Researcher: The target is a DUF1491 domain-containing protein from Rhodobacterales: MSEIGMTLSRLSSDSWISSYRQHLQLEGIPFYILKKGNSVAGSILIKVSMSGDLAKVYHNVLDAKGDSNWDVLIEGNHEEIDKSLERQISFDSDLWLLEVEEKEGKCLLDKPFLKRG

The starting antibody Fv, numbered sequentially along each of its heavy (HC) and light (LC) chains: VH: DVQLQESGPSLVKPSQTLSLTCSVTGDSIRFIPWSWIRKFPGNRLEYMGYVLPSGNAIYNPSLKSRISITRDTSKNQYYLDLNSVTTEDTATYYCANYNLKYWGQGTLVTVSA VL: DIVLTQSPATLSVTPGNSVSLSCRASQSVSANLHWYQQKSHESPRLLIKYASQLVSGIPSRFRGRGRGTRFRLSINSVETEDFGMYFCQQGLSSIKTFGGGTKLEIK

Modelled complex:
């Protein structure tokens, strides 16, 4: 049945990122690749830069039902966030780092078609 | 050079709390996620959970009601507390970074009356 | 839960011969599958990341392949230092899971 195929189908990292960029572009939300990672399966971190020197970093989490979700890894000011990202790259050079700029934190990661399996 | 070292008791009585410390040298623990893993007699490995840079932790659902992972960034240490242990919690406990590239040496904890 | 099933549980081999170990995932993990070696009284050592990428410092006789749900680790011309436990590990979910292991032992 479709459950296995739907919940576990997954684009390569670079294909998912390309799709995400296109969705953000349609909403007029600025998007940047701060660091390229492993194109096939590199983990993706998304920094969402908001107004007031605030940022959140999302990472992909497989929840208890086996569904993929984007959860907050760290939040704070830009200085703290950028130090964390530098350290995370030093521990995993295959990571992708993306940045999204939206003053209220709108980043489309709650949309079903952008969830990852 | 990043190094991790587990410390704590080697023997814990049933129903007590198992408490372990991971001391990290060579880098700050503040900025990346850090994890605990255990290996049972018979070679089964279990990822127990990890603590985030935010200080929040995510736990293996099989352990959720019994496990706590915390940290003290001023000491560059993070901790495992496992409540209400039984003999089935006898294992070698490892600390490691989130993506499991750097591991401690492991410490055997026996749960016995 | 993503369950990883390794086979065989034990593999006996004469040094110089080649072996292949299997890991099957209960659901697709894409290429987010990694292989570890653990010798007695040591911590696990990463051999292969992302299914097929050899880690720096690991001998080229180790080779990984696979994608989705089926993965293999091959060791060409097994050497005496290769005996021990081998684990696959998926990194797709936040809570990682490991296969049950394959013990590689001398025949």

Modeller: Every structure and binding outcome here is a computed prediction, not a measurement.

Researcher: HC P53, in CDR-H2, rests against target L73 and I74. How is predicted binding affected by P53L?

Modeller: Negatively. The mutant has no reliable pose, so its contacts are unknown. Proline's compact, rigid ring may suit this hydrophobic spot better than a longer, flexible chain.

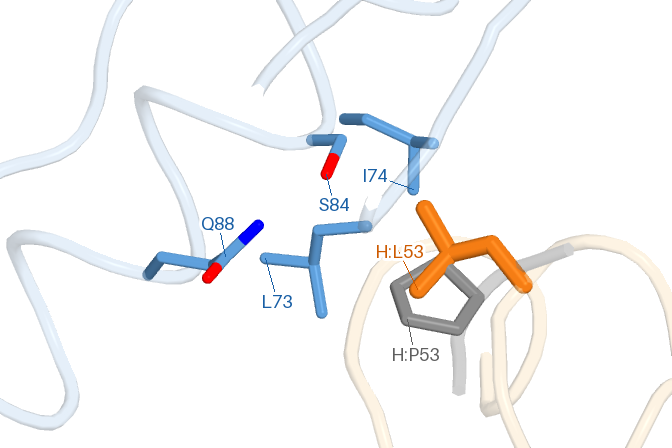
HC P53L near target L73 and I74, with the old side chain gray, the new one orange and target residues blue. These views use one predicted model apiece and draw its polar contacts as dashes; some don't hold up in repeat predictions, and the text doesn't count them.

Researcher: HC I32, in CDR-H1, lies against R87, Q88 and F91 of a target helix. Does I32S help or hurt?

Modeller: It hurts predicted binding, and the placement becomes uncertain. Small, polar serine probably cannot replace isoleucine's hydrophobic cover over that helix.

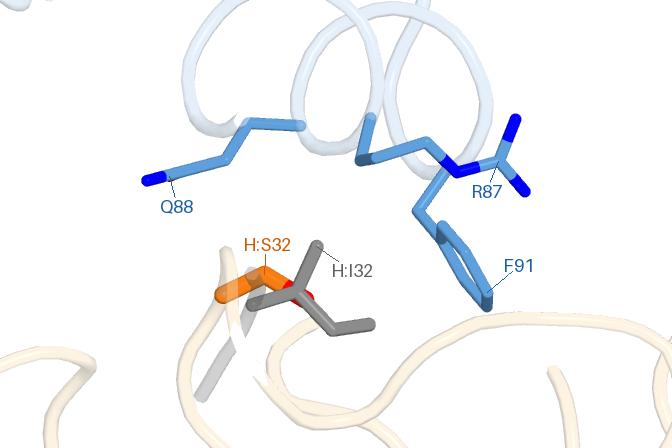
HC I32S, overlaid on the earlier design's pose, with target R87, Q88 and F91.

Researcher: HC S54, in CDR-H2, only grazes target L73. What does S54Y do?

Modeller: It weakens predicted binding. No dependable pose emerges, so I can only suspect that the ring is too bulky beside the target strand.

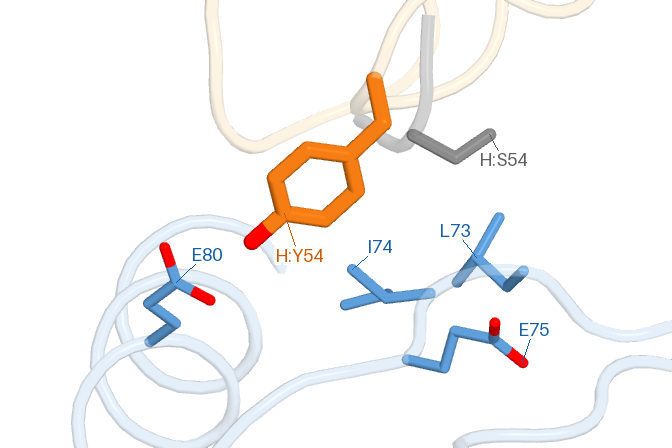
HC S54Y beside target L73, I74 and E75.

Researcher: LC S94, in CDR-L3, touches target V61. Does the S94D mutant bind more tightly or more loosely?

Modeller: More loosely, by prediction, and without a settled pose. A charge may be costly against valine, which cannot compensate for the water it displaces.

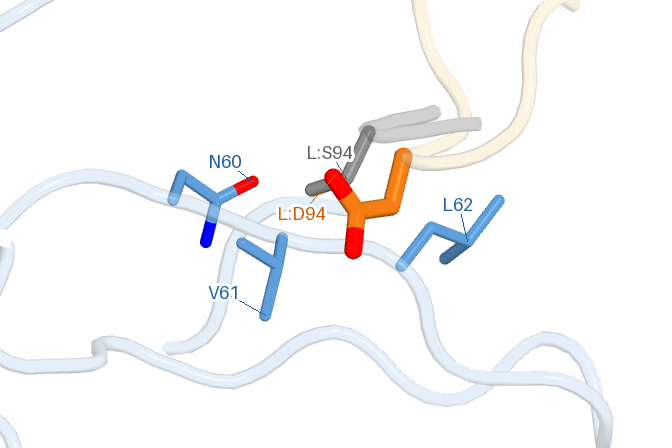
LC S94D with target N60, V61 and L62.

Researcher: HC L52, in CDR-H2, just brushes target H59, V72 and L73. Evaluate L52V against the starting design.

Modeller: It is predicted to outperform it by a wide margin, and becomes the working design. Valine packs against target L73. HC S54 gains a backbone-to-backbone hydrogen bond with that residue, HC Y50 a hydrogen bond to target H59, and LC N32 contact with target A41. The shorter side chain probably lets the loop settle against the strand.

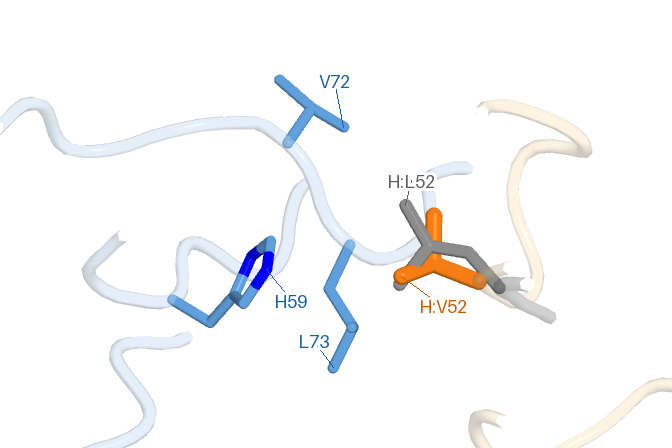
HC L52V with target H59, V72 and L73.

Researcher: HC P53 still sits on target L73 and I74. How is binding affected by P53D?

Modeller: Very negatively, the prediction says, with no trustworthy pose. Aspartate would give up proline's rigidity and put a charge against two hydrophobic side chains, and either could matter.

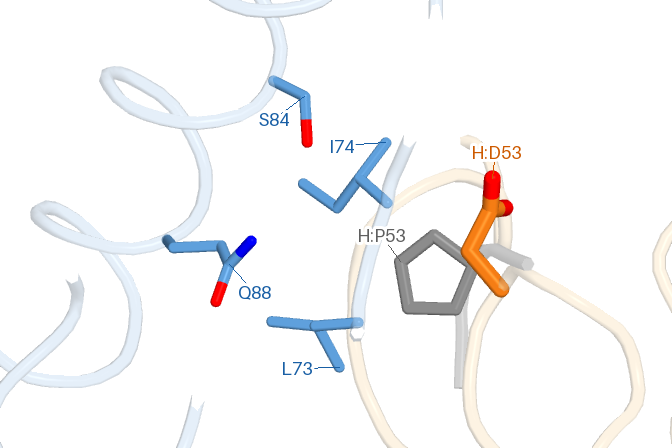
HC P53D near target L73 and I74.

Researcher: HC D27, in CDR-H1, forms a salt bridge with target R87. Does D27Y help or hurt?

Modeller: It is expected to hurt. Tyrosine leans on target R87 and F91, and LC Q53 gains a hydrogen bond to target N38, but these apparently do not repay the lost charge pairing.

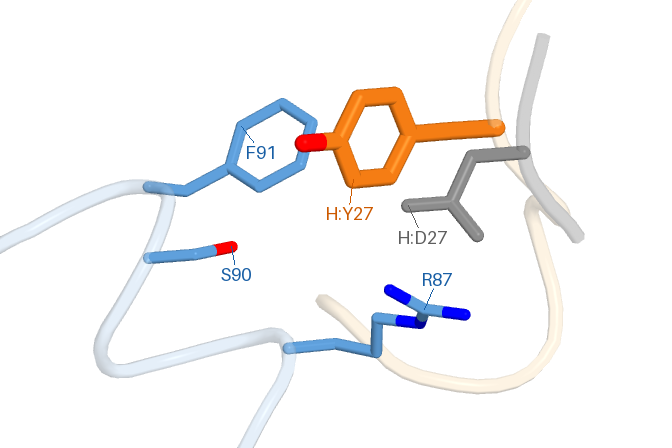
HC D27Y with target R87, S90 and F91.

Researcher: LC S93, in CDR-L3, skims target L62 and D63. What does S93A do?

Modeller: Nothing notable; predicted binding holds steady, and serine stays. Alanine makes the same faint contacts, while HC Y50 loses its hydrogen bond to target H59. The serine hydroxyl seems to contribute little.

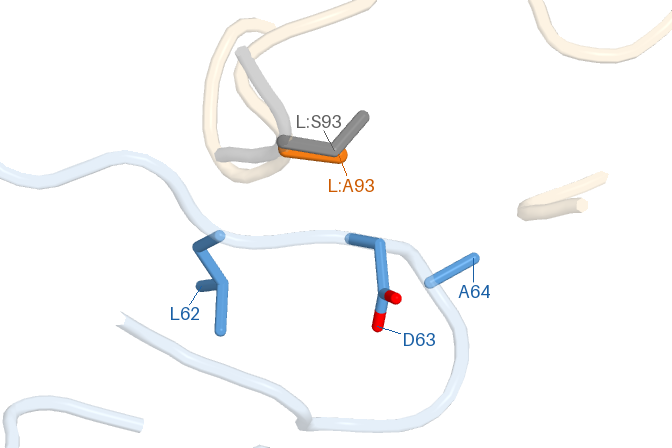
LC S93A with target L62, D63 and A64.

Researcher: LC A31, in CDR-L1, hardly reaches target V40 and A41, and LC S93 is similarly loose against target L62 and D63. Does A31I+S93L bind more tightly or more loosely?

Modeller: More tightly, as modelled, so both changes enter the working design. LC I31 packs against target V40 and A41, and LC L93 against target L62, D63 and A64. HC Y50 trades its hydrogen bond with target H59 for packing. Larger hydrophobic side chains plausibly fill two gaps, though neither change can be credited alone.

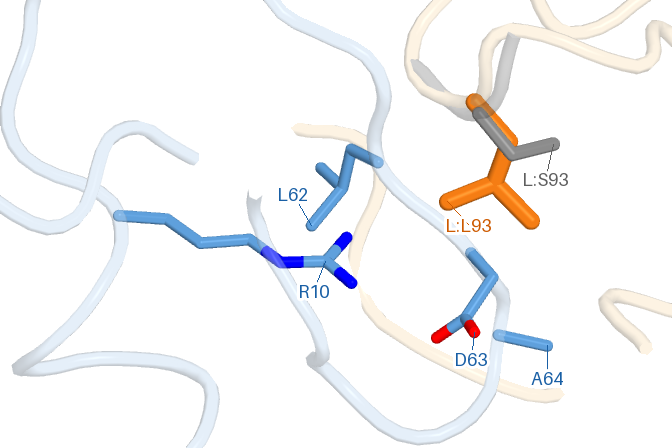
LC S93L with target R10, L62, D63 and A64.

Researcher: HC N97, at the base of CDR-H3, contacts target F91. Evaluate N97K.

Modeller: It is predicted to underperform the working design badly. Lysine still touches target F91, but HC V2 and W34 lose that ring, and HC Y50 loses target H59. A long, charged side chain probably disrupts the pocket around the phenylalanine.

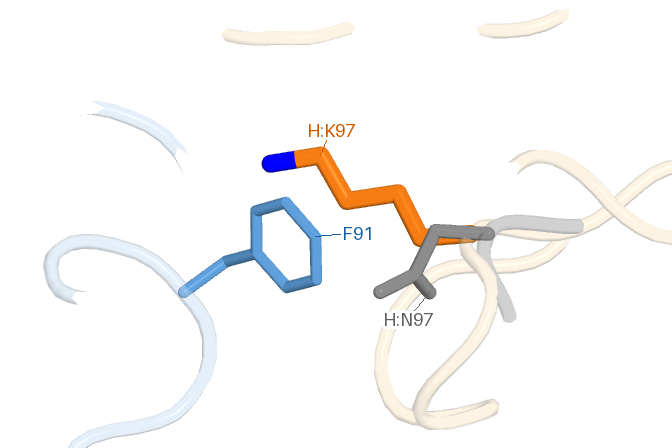
HC N97K beside target F91.

Researcher: How is binding affected by HC P53A, at the proline that touches target L73 and I74?

Modeller: Negatively, according to the prediction. Alanine keeps target I74 but loses L73. Larger, charged and smaller replacements have all fallen short, suggesting that proline's particular shape or backbone restraint matters.

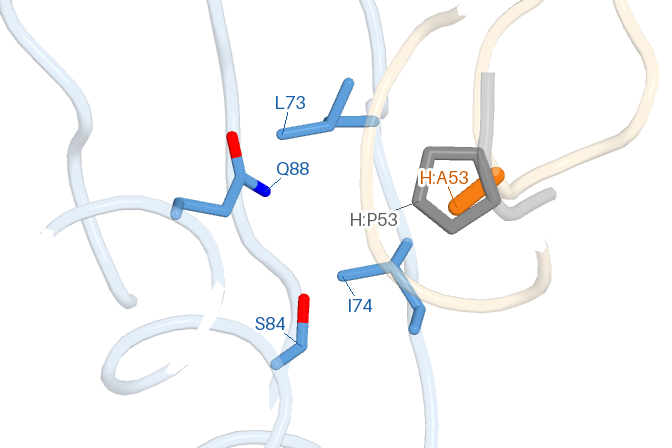
HC P53A near target L73 and I74.

Researcher: LC Q53, in CDR-L2, makes marginal contact with target N38 and D94. Does Q53E help or hurt?

Modeller: Neither, in the model, so glutamine stays. Glutamate hydrogen-bonds to target N38 but brings its negative charge close to target D94. The two effects may cancel.

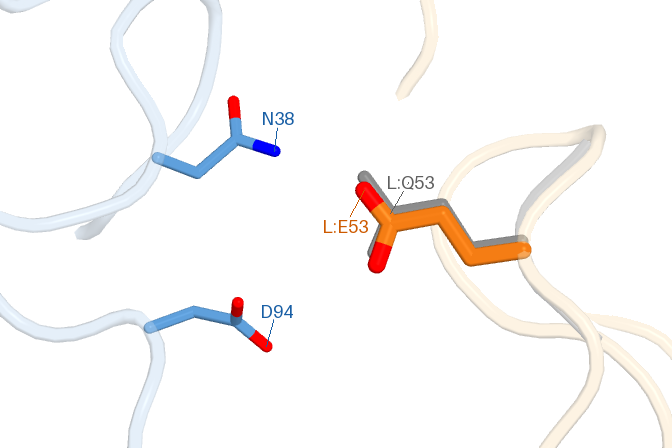
LC Q53E with target N38 and D94.

Researcher: HC N99, in CDR-H3, hydrogen-bonds to the backbone of target F91, and LC L93 covers target L62, D63 and A64. What does HC N99I+LC L93K do?

Modeller: It weakens predicted binding. Isoleucine contacts target D92, but its side chain cannot form the hydrogen bond. Lysine keeps target L62 and bonds to the D63 backbone, while losing A64. Either loss, or both, could be responsible.

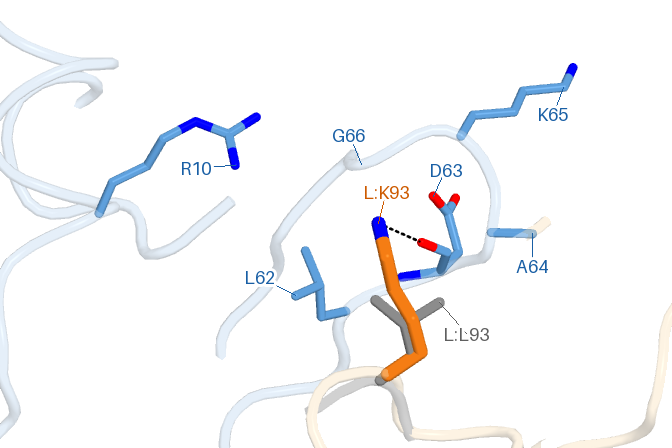
LC L93K with target L62, D63 and A64.

Researcher: HC F31, in CDR-H1, lies along target K83, S84 and R87, with backbone hydrogen bonds to S84 and Q88. LC L93 covers target L62 through A64. Does HC F31D+LC L93W bind more tightly or more loosely?

Modeller: More loosely, by prediction. Tryptophan keeps leucine's partners. Aspartate forms a salt bridge with target R87 and a side-chain hydrogen bond to S84, and HC S28, Y50 and S54 gain hydrogen bonds. However, contact with target K83 goes, as does the salt bridge from HC R30 to target E80. Those losses may outweigh the gains, but the two changes cannot be separated.

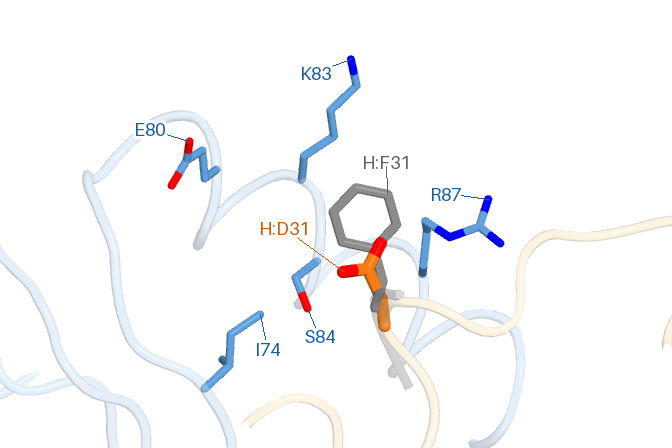
HC F31D with target E80, K83, S84 and R87.

Researcher: Evaluate HC F31W alone, replacing that same phenylalanine along target K83, S84 and R87.

Modeller: It is predicted to outperform the working design, and takes its place. Tryptophan keeps those contacts and extends to target I74 and E80, although the backbone hydrogen bond to Q88 drops out. Its broader ring probably helps by spanning both helix and neighbouring strand.

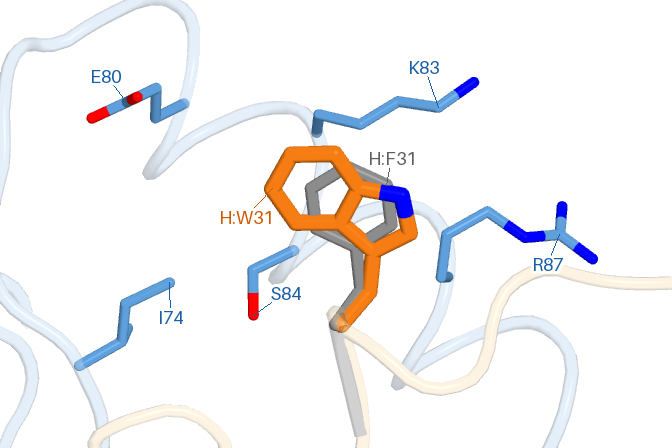
HC F31W with target I74, E80, K83, S84 and R87.

Researcher: HC N56, in CDR-H2, has no consistent target contact. How is binding affected by N56S?

Modeller: It isn't, really, in the prediction, and asparagine stays. Serine makes no lasting contact either, so the position seems peripheral.

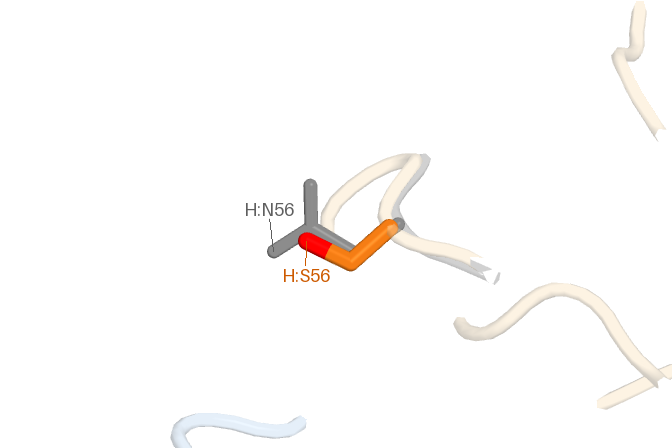
HC N56S, with no target residue close enough to draw.

Researcher: HC S54 shares a backbone hydrogen bond with target L73, and LC S30, in CDR-L1, grazes target V40. Does HC S54V+LC S30D help or hurt?

Modeller: Neither; predicted binding is similar, and neither change is kept. Valine retains the bond and adds packing on target L73, aspartate remains marginal, and HC W31 gains a backbone hydrogen bond to target Q88. The contacts don't explain why these additions bring no benefit.

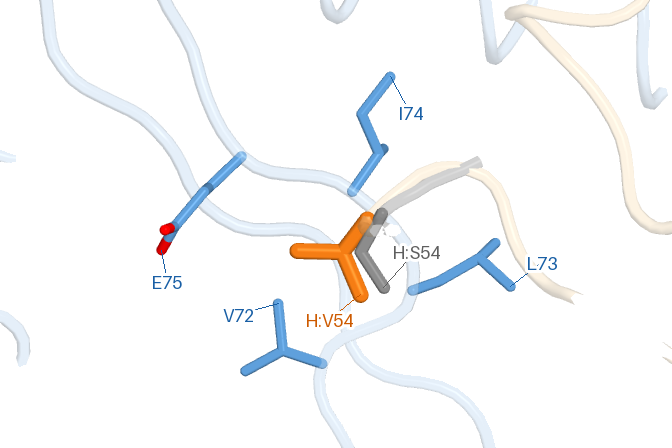
HC S54V with target V72, L73 and I74.

Researcher: LC Y50, in CDR-L2, rests on target A41 and D94. What does Y50F do?

Modeller: Nothing notable to predicted binding, so tyrosine stays. Phenylalanine keeps both contacts, and HC I58 picks up target V61. The ring seems sufficient without its hydroxyl.

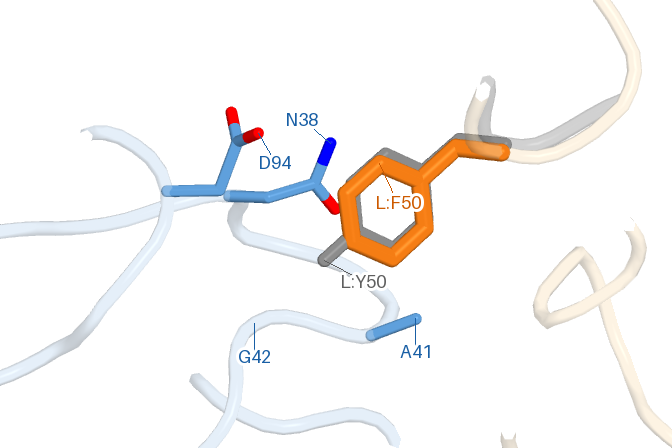
LC Y50F with target N38, A41 and D94.

Researcher: Which design is best overall?

Modeller: The one carrying HC F31W+L52V and LC A31I+S93L. It is predicted to bind far better than the start, with a confidently modelled interface: VH: DVQLQESGPSLVKPSQTLSLTCSVTGDSIRWIPWSWIRKFPGNRLEYMGYVVPSGNAIYNPSLKSRISITRDTSKNQYYLDLNSVTTEDTATYYCANYNLKYWGQGTLVTVSA VL: DIVLTQSPATLSVTPGNSVSLSCRASQSVSINLHWYQQKSHESPRLLIKYASQLVSGIPSRFRGRGRGTRFRLSINSVETEDFGMYFCQQGLLSIKTFGGGTKLEIK

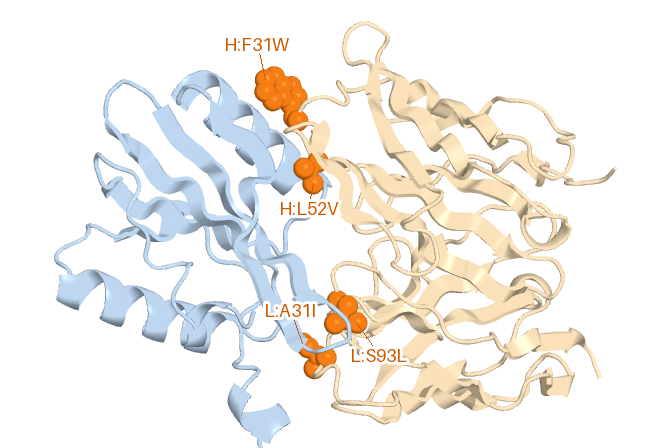
The final complex, with the target pale blue, the binder pale orange and side chains that differ from the start as orange spheres.

Researcher: What does this target want from a binder?

Modeller: The predictions favor enclosing target F91 with HC V2, I32, W34, N97 and Y102, while HC N99 hydrogen-bonds to its backbone. Along that helix, they favor a broad aromatic at HC 31 and complementary charges: HC D27 for target R87, and HC R30 for target E80.

Against target L73 and I74, they favor compact side chains, with valine at HC 52, proline at 53 and a modest residue at 54, whose backbone pairs with the strand.

On the light chain, they favor hydrophobic isoleucine at 31 and leucine at 93, taken together, covering target V40, A41 and L62 through A64. LC Y50 and K49 meet target D94 with a ring and a salt bridge.

They argue against replacing HC P53, shrinking HC I32 to serine, giving up the HC D27 salt bridge or putting a bulky ring at HC 54. They also disfavor charge beside hydrophobic target residues, as with lysine at HC 97 or aspartate at LC 94.